A tryptophan on a helix of the bacterial UPF0102 protein F9K33_08970 is the most distinctive residue of the site explored here. The binder is a 113-residue nanobody, numbered sequentially along its chain rather than by an antibody scheme. Every structure and outcome is computed, and none has been confirmed by experiment.

Target sequence: MPSKSKTVGNRGESLAEEFLRKKNYEILAKQYRFRNGEIDIVAKTGTILVFVEVKTADLTYVSESPFGEPETWLTVTKQKFLRKSAEHYLWKNKIGEMDCRFDLIAVRIYSDHEEINHIENAFWM

Starting nanobody: DVQLVESGGGLVQPGGSLRLSCAASESIADIYLMAWYRQGPGEQRELVAVIFDDGSTDYADSVKGRFTISRDNAKNMVYLLMSNLRPEDTAVYYCNRMLGGPWGQGTQVTVSS

A model of the two together, with the target as the first chain:
């Protein structure tokens, strides 16, 4: 379970990164950590800086997630940490005026395919 | 969004001092980073000073040792104490949060002999 769960999460993040690149997003950072928060992917589309959280459900042996839909797994507390991590990223990289948003990518891994749901502006500060 | 009103600017001679104030319309206690920026004539807005939620600070090299940023979360205020002012410090000064909303009107600081 623990090593399998980490492997599934890493797979989900790789799928999300590939998905974003196919949508012509530029990947700027991965697994950006600050204090108690981690931003899975920092990306750019046009003039917008996008902070991405990836939630992965392993559905290889079940027809639906026993933990609910991955789109619902981002708690208010996690959102707070993500916002602080994003502010730290902006400071550290000397980014002044730039439009920002927070996105969620839900990845579902089945035995024979994967499904990706990209939710733009999934939460605010 | 948090509304921010800058004040305390004015005309001052080189070597003088000013204290700028930034009044926030709502609590800033949970805001990780508050900042002062400035924009000189025909220039891009530049970051001048930052203050973090733990009270630590950082400054642009051009103002280090001369400017001091502080925050008073109980009063929802951010301050910029400017000392040993130079003509190059002439600008409109703005406060904002790093992941912030629209800019205020700012406060003009003019340093002239």

That tryptophan is the target's Trp91. Its helical neighbours include Arg83, Lys84, Glu87, His88 and Leu90, with Phe34 on a strand and Arg35 in a loop nearby. Every mutation is in the binder, and each mutant is compared with the template, the best design so far.

## Mutant 1: Phe52→Ala

Phe52, in CDR2, rests against the target's Trp91. Following Phe52→Ala, the nanobody is predicted to bind more strongly, and this mutant becomes the template.

Alanine still touches Trp91. The binder's Tyr32 now reaches that ring too, its Leu33 backbone hydrogen-bonds to the target's Glu87, and its Asp30 pairs with the target's Lys80. Removing bulk probably lets CDR1 settle against the helix.

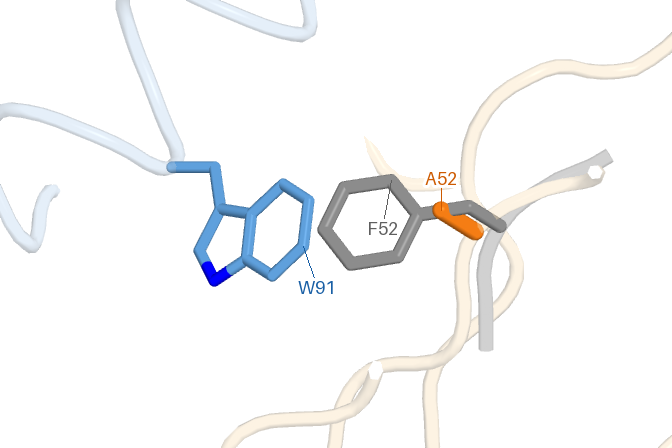
Phe52→Ala beside Trp91, with the old side chain gray, the new one orange and target residues blue. Throughout, dashed lines are the polar contacts of just the one model drawn; the description keeps to bonds found in a majority of the models.

## Mutant 2: Tyr32→Arg + Asp54→Ser

Tyr32, in CDR1, lies against the target's Phe34, Arg35, Lys84, Glu87, His88 and Trp91, while Asp54 in CDR2 only grazes Arg35. Where both mutations are made, predicted affinity falls steeply, and the template stays.

No reliable binding arrangement emerges. An arginine between the target's Arg35 and Lys84 could be repelled, but this pair cannot separate the two mutations.

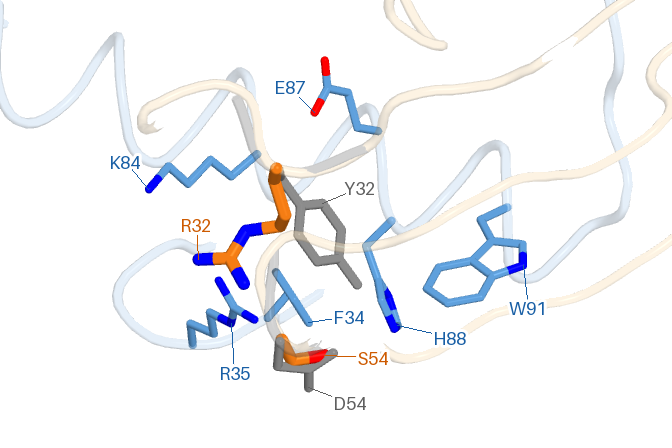
Tyr32→Arg + Asp54→Ser, overlaid on the template's pose near the target's Phe34, Arg35, Lys84 and His88.

## Mutant 3: Thr57→Val

Thr57, in CDR2, just brushes the target's Trp91. The model suggests that Thr57→Val leaves affinity about where it was, so the template is unchanged.

Valine makes no consistent contact with the target. At the edge of the interface, trading a hydroxyl for a methyl seems to matter little.

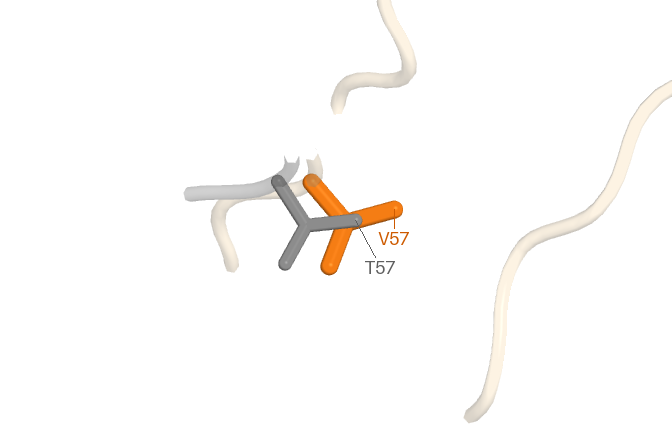
Thr57→Val, with no target residue near enough to draw.

## Mutant 4: Tyr32→Asp

Tyr32 spans the target surface from Phe34 and Arg35 to His88 and Trp91. Compared with the template, Tyr32→Asp produces far looser predicted binding and is set aside.

The complex cannot be modelled with confidence. A negative charge might seem suited to the target's Arg35 and Lys84, but aspartate is short and probably cannot replace the ring's broad packing.

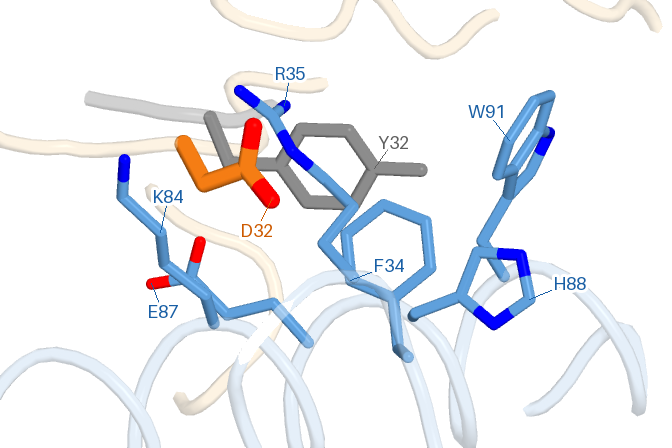
Tyr32→Asp among the target's Phe34, Arg35, Lys84, Glu87, His88 and Trp91.

## Mutant 5: Leu99→Ile

Leu99, in CDR3, contacts the target's Ala86, Glu87, Leu90, Cys100, Phe102 and Met125. The predicted binding outlook for Leu99→Ile is positive, and the mutation joins the template.

Isoleucine gives up Cys100 and Phe102 but keeps the rest, and its backbone hydrogen-bonds to the target's Arg83 and Glu87. The binder's Trp103 loses contact with the target's Glu97. Branching nearer the backbone may position the loop better against the helix while keeping a hydrophobic side chain in place.

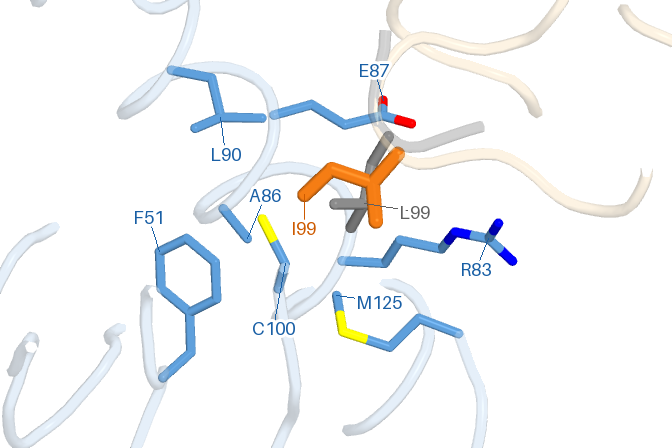
Leu99→Ile near the target's Arg83, Ala86, Glu87, Leu90 and Met125.

## Mutant 6: Met98→Arg

Met98, in CDR3, leans on the target's Glu87 and Leu90. Should Met98→Arg be made, recognition of the target is expected to continue much as before, so the template keeps methionine.

Arginine's long stem preserves both contacts, and it hydrogen-bonds to the backbone of the target's Ile95 and Gly96. The binder's Ser56 gains contact with Trp91 while its Tyr32 and Ala52 lose theirs, so gains and losses may cancel.

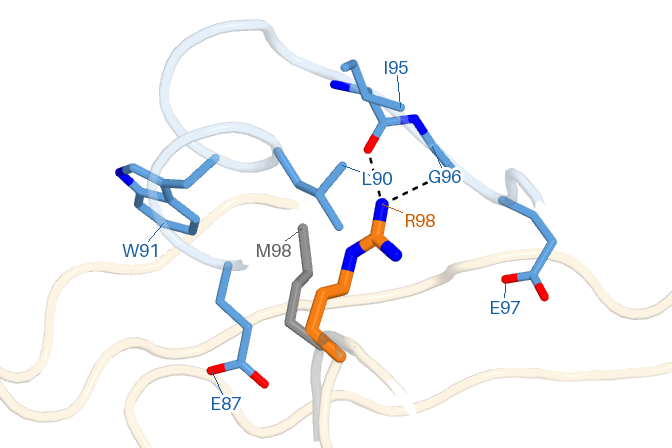
Met98→Arg near the target's Glu87, Leu90, Ile95 and Gly96.

## Mutant 7: Tyr32→Phe + Ile99→His

Tyr32 covers the target's patch around Phe34 and His88. Ile99 touches Ala86, Glu87, Leu90 and Met125, with backbone bonds to Arg83 and Glu87. Following these mutations, the nanobody is predicted to bind much more weakly, and neither is kept.

Phenylalanine retains all of tyrosine's packing partners. Histidine loses both backbone bonds and shifts toward the target's Ile95 and Gly96. This points to a polar ring fitting the hydrophobic patch poorly, though neither mutation is isolated.

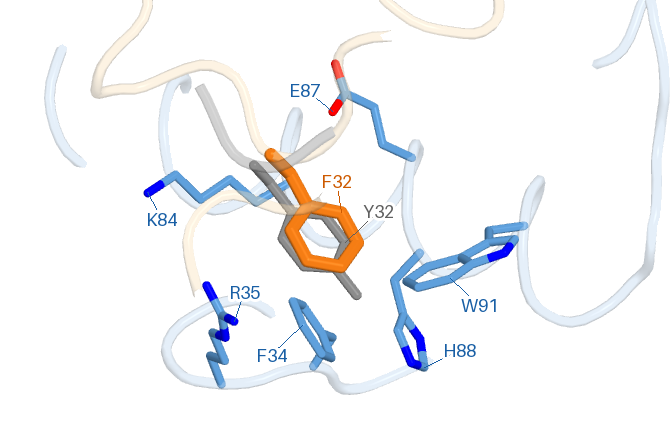
Tyr32→Phe among the target's Phe34, Arg35, Lys84, Glu87, His88 and Trp91.

## Mutant 8: Val50→Met + Arg97→Gly

Val50, in CDR2, touches the target's Trp91. Arg97, in CDR3, forms a salt bridge with Glu87 and lies against the like-charged Arg83. Where both are mutated, computed affinity drops sharply, and the template stands.

Methionine still meets Trp91, but glycine has no lasting target contact, and the binder's Leu33 also loses its backbone bond to Glu87. Releasing Glu87 is a plausible cause, although methionine may contribute.

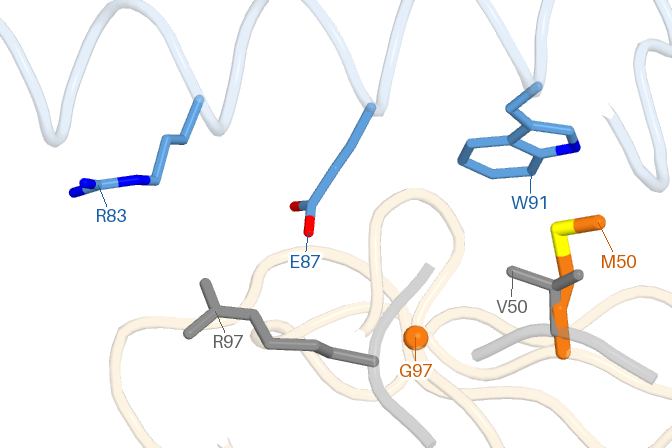
Val50→Met + Arg97→Gly with the target's Arg83, Glu87 and Trp91.

## Mutant 9: Tyr32→Phe + Leu33→Val

Beside Tyr32 and its broad patch, Leu33 in CDR1 contacts the target's Glu87 and Trp91 and bonds to Glu87 through its backbone. The model suggests that this pair leaves affinity far lower than before, so it is not adopted.

No dependable complex is predicted. Valine's shorter reach could be responsible, but so could tyrosine's missing hydroxyl, since both mutants containing Phe32 fare badly.

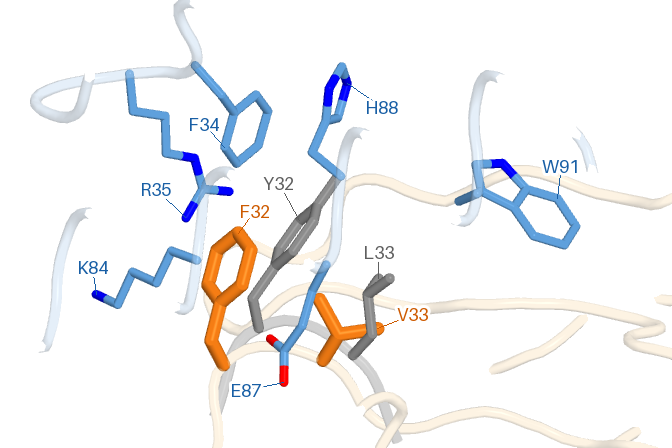
Tyr32→Phe + Leu33→Val near the target's Phe34, Glu87, His88 and Trp91.

## Mutant 10: Val50→Ile + Asp58→Gln

Both CDR2 residues touch the target's Trp91, and Asp58 also hydrogen-bonds to it. Compared with the template, Val50→Ile + Asp58→Gln produces tighter predicted binding, and both are carried forward.

Both new side chains contact Trp91, with glutamine bonding to its backbone. The binder's Asp30 and Leu47 gain backbone hydrogen bonds with the target's Lys84 and Glu97 respectively, while its Ile99 loses the bond to Glu87. Slightly longer, uncharged side chains may fit the tryptophan better, though neither can be credited alone.

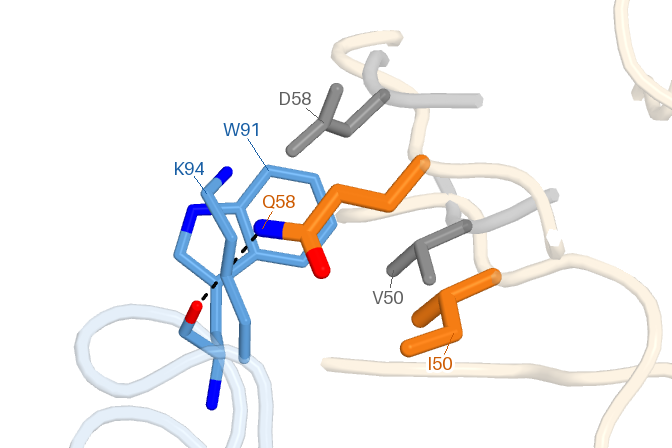
Val50→Ile + Asp58→Gln beside the target's Trp91 and Lys94.

## Mutant 11: Asp53→Glu + Arg97→Lys

Asp53, in CDR2, forms a salt bridge with the target's Arg35, as Arg97 does with Glu87. The predicted binding outlook for this pair is negative, and the template is retained.

Glutamate pairs with both Arg35 and Lys84, but lysine loses Glu87 and only skims the target's Met125. Both charges are conserved, so geometry probably matters: arginine's flat, forked tip may hold Glu87 in a way lysine cannot. Glutamate's share in the result is unknown.

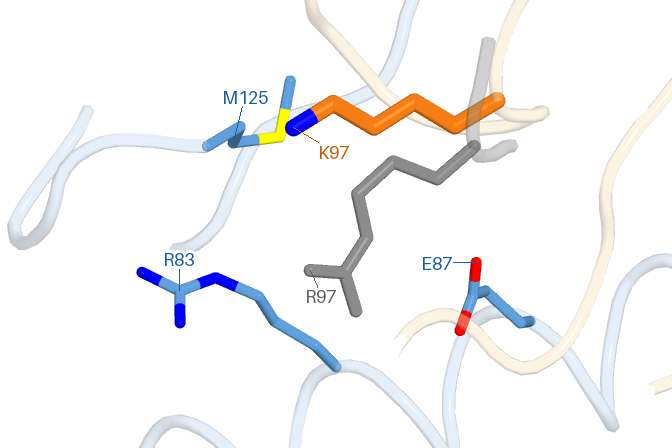
Arg97→Lys near the target's Arg83, Glu87 and Met125.

## Mutant 12: Ala52→Arg

Ala52 now makes only glancing contact with the target's Trp91. Should Ala52→Arg be made, recognition is expected to deteriorate severely, so alanine stays.

The prediction yields no trustworthy arrangement. Alanine has already outperformed phenylalanine here, which suggests there is little room, and arginine adds charge as well as bulk.

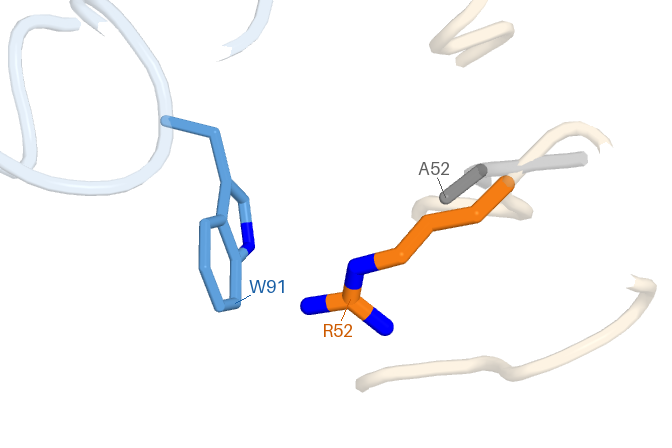
Ala52→Arg beside the target's Trp91.

## Mutant 13: Tyr32→Gly

In this template, Tyr32 contacts the target's Phe34, Arg35, Lys84, Glu87 and His88. Following Tyr32→Gly, the nanobody is predicted to bind far more weakly, and tyrosine is kept.

Glycine offers only a backbone hydrogen bond to Glu87. The binder's Leu33 loses its own bond there, and its Asp53 switches from Arg35 to Lys84. The ring probably both fills this surface and steadies its neighbours.

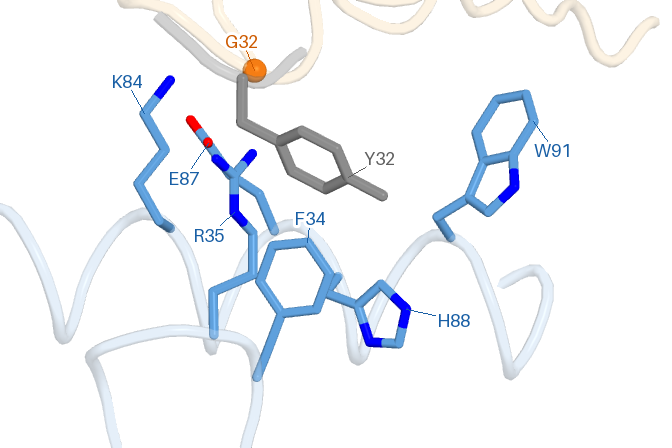
Tyr32→Gly among the target's Phe34, Arg35, Lys84, Glu87, His88 and Trp91.

## Mutant 14: Ile99→Phe

Ile99 now touches the target's Ala86, Glu87, Leu90 and Trp124, with a backbone bond to Arg83. Where Ile99→Phe is made, predicted affinity declines, and the template holds.

The ring reaches the target's Phe51 and Cys100, but the bond to Arg83 disappears, as does that between the binder's Asp30 and the target's Lys84. As with leucine, reaching farther into this patch seems less useful than seating the backbone well.

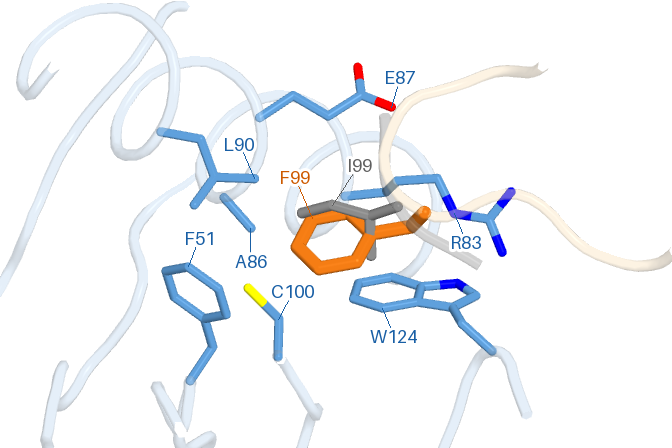
Ile99→Phe near the target's Phe51, Arg83, Leu90, Cys100 and Trp124.

## Mutant 15: Ser56→Ile

Ser56, in CDR2, sits against the target's Trp91. The model suggests that Ser56→Ile leaves affinity lower than before, so serine remains.

Isoleucine also touches Trp91. Elsewhere, the binder's Arg45 gains a salt bridge with the target's Glu97, while its Asp30 loses the bond to Lys84. Extra bulk may nudge the nanobody aside, but the contacts give no clear explanation.

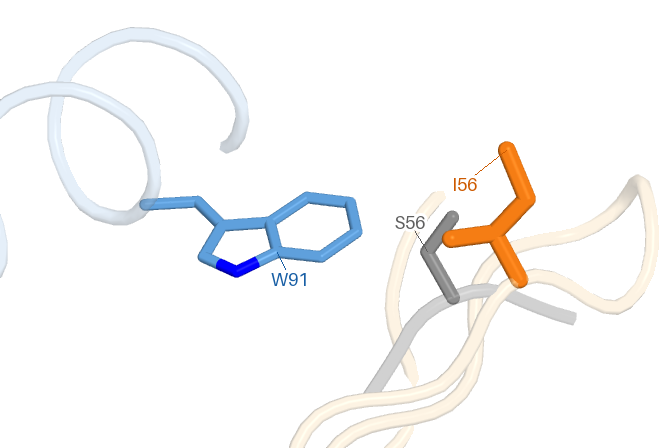
Ser56→Ile beside the target's Trp91.

## Mutant 16: Ser56→Ile + Gly100→Gln

Ser56 touches the target's Trp91, and Gly100 in CDR3 makes a backbone hydrogen bond to Arg83. Compared with the template, this pair produces much looser predicted binding and is dropped.

Isoleucine now hardly meets Trp91, and glutamine leaves Arg83 to graze the target's Gly96. The loss exceeds that of Ser56→Ile alone, so glutamine probably adds to it, perhaps by displacing CDR3.

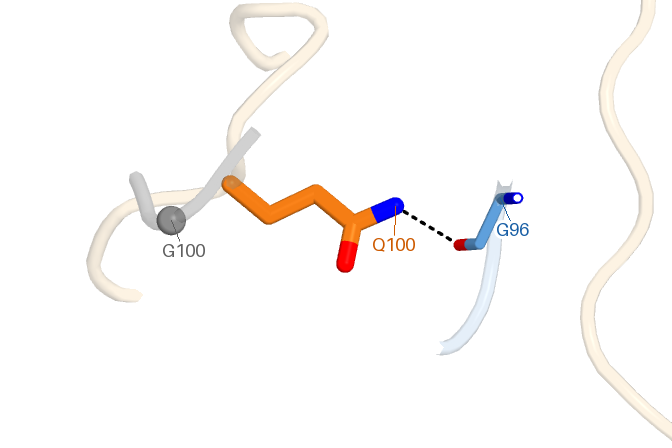
Gly100→Gln near the target's Gly96, with the template overlaid on the mutant's pose.

## Mutant 17: Gly100→Pro

Gly100 meets the target through its backbone bond to Arg83. The predicted binding outlook for Gly100→Pro is roughly neutral, and the template keeps glycine.

Proline retains only a faint contact with Arg83, so that hydrogen bond appears dispensable. Its compact ring may suit the loop in a way that glutamine's longer side chain does not.

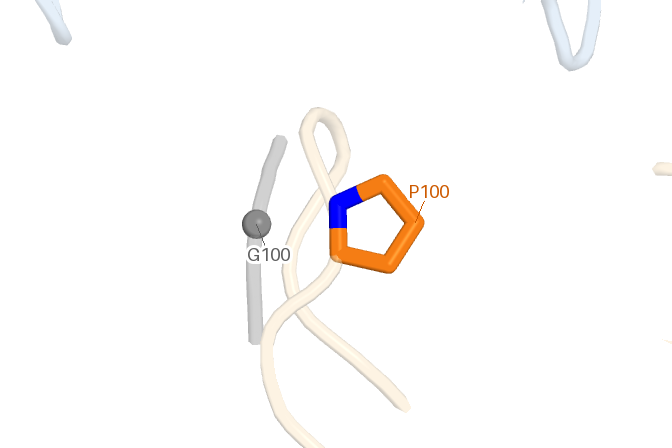
Gly100→Pro, with the template overlaid on the mutant's pose and no target residue near enough to draw.

## Mutant 18: Tyr32→Arg

Tyr32 rests on the target's Phe34, Arg35, Lys84, Glu87 and His88. Should Tyr32→Arg be made alone, recognition is expected to deteriorate greatly, and the template is unchanged.

Again no convincing complex forms, so this mutation could by itself account for mutant 2. Since aspartate and glycine also fare badly, losing the ring is a likelier common cause than charge repulsion.

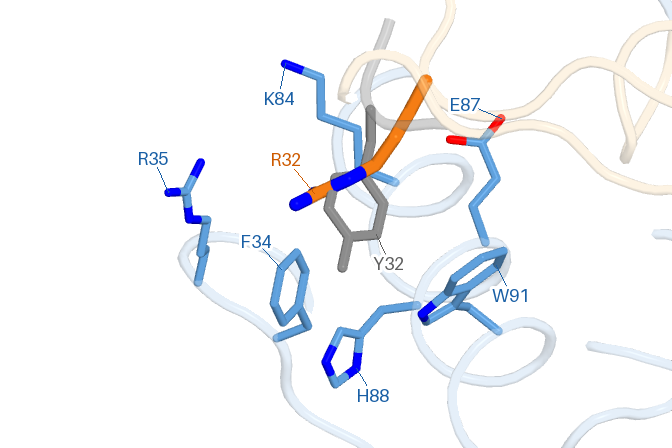
Tyr32→Arg among the target's Phe34, Arg35, Lys84, Glu87, His88 and Trp91.

## The resulting design

The best design is mutant 10, which carries Val50→Ile + Phe52→Ala + Asp58→Gln + Leu99→Ile. It is predicted to bind far better than the starting nanobody, with moderate confidence in the modelled interface.

Final nanobody: DVQLVESGGGLVQPGGSLRLSCAASESIADIYLMAWYRQGPGEQRELVAIIADDGSTQYADSVKGRFTISRDNAKNMVYLLMSNLRPEDTAVYYCNRMIGGPWGQGTQVTVSS

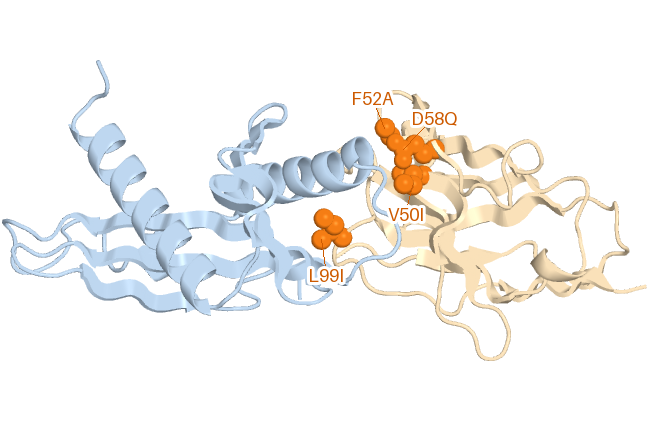
The whole final complex, with the target pale blue, the binder pale orange and the mutated side chains as orange spheres.

## What this target wants

The predictions favor a binder that grips the helix carrying Glu87 and Trp91. Around Trp91, they favor the binder's Leu33, Ile50 together with Gln58, and small residues at positions 52 and 56. The surface formed by the target's Phe34, Arg35, Lys84 and His88 suits tyrosine at binder position 32, with Asp53 pairing with Arg35 alongside.

In CDR3, the predictions favor Arg97 for its salt bridge to the target's Glu87, although its replacements are tested only in pairs, and the branched, hydrophobic Ile99 against Ala86 and Leu90. The binder has some freedom, accepting valine at 57, arginine at 98 and proline at 100.

The changes they argue against are removing the ring at binder position 32, adding bulk at 52 or 56, placing a ring at 99 and, less certainly, shortening Arg97 or putting glutamine at 100.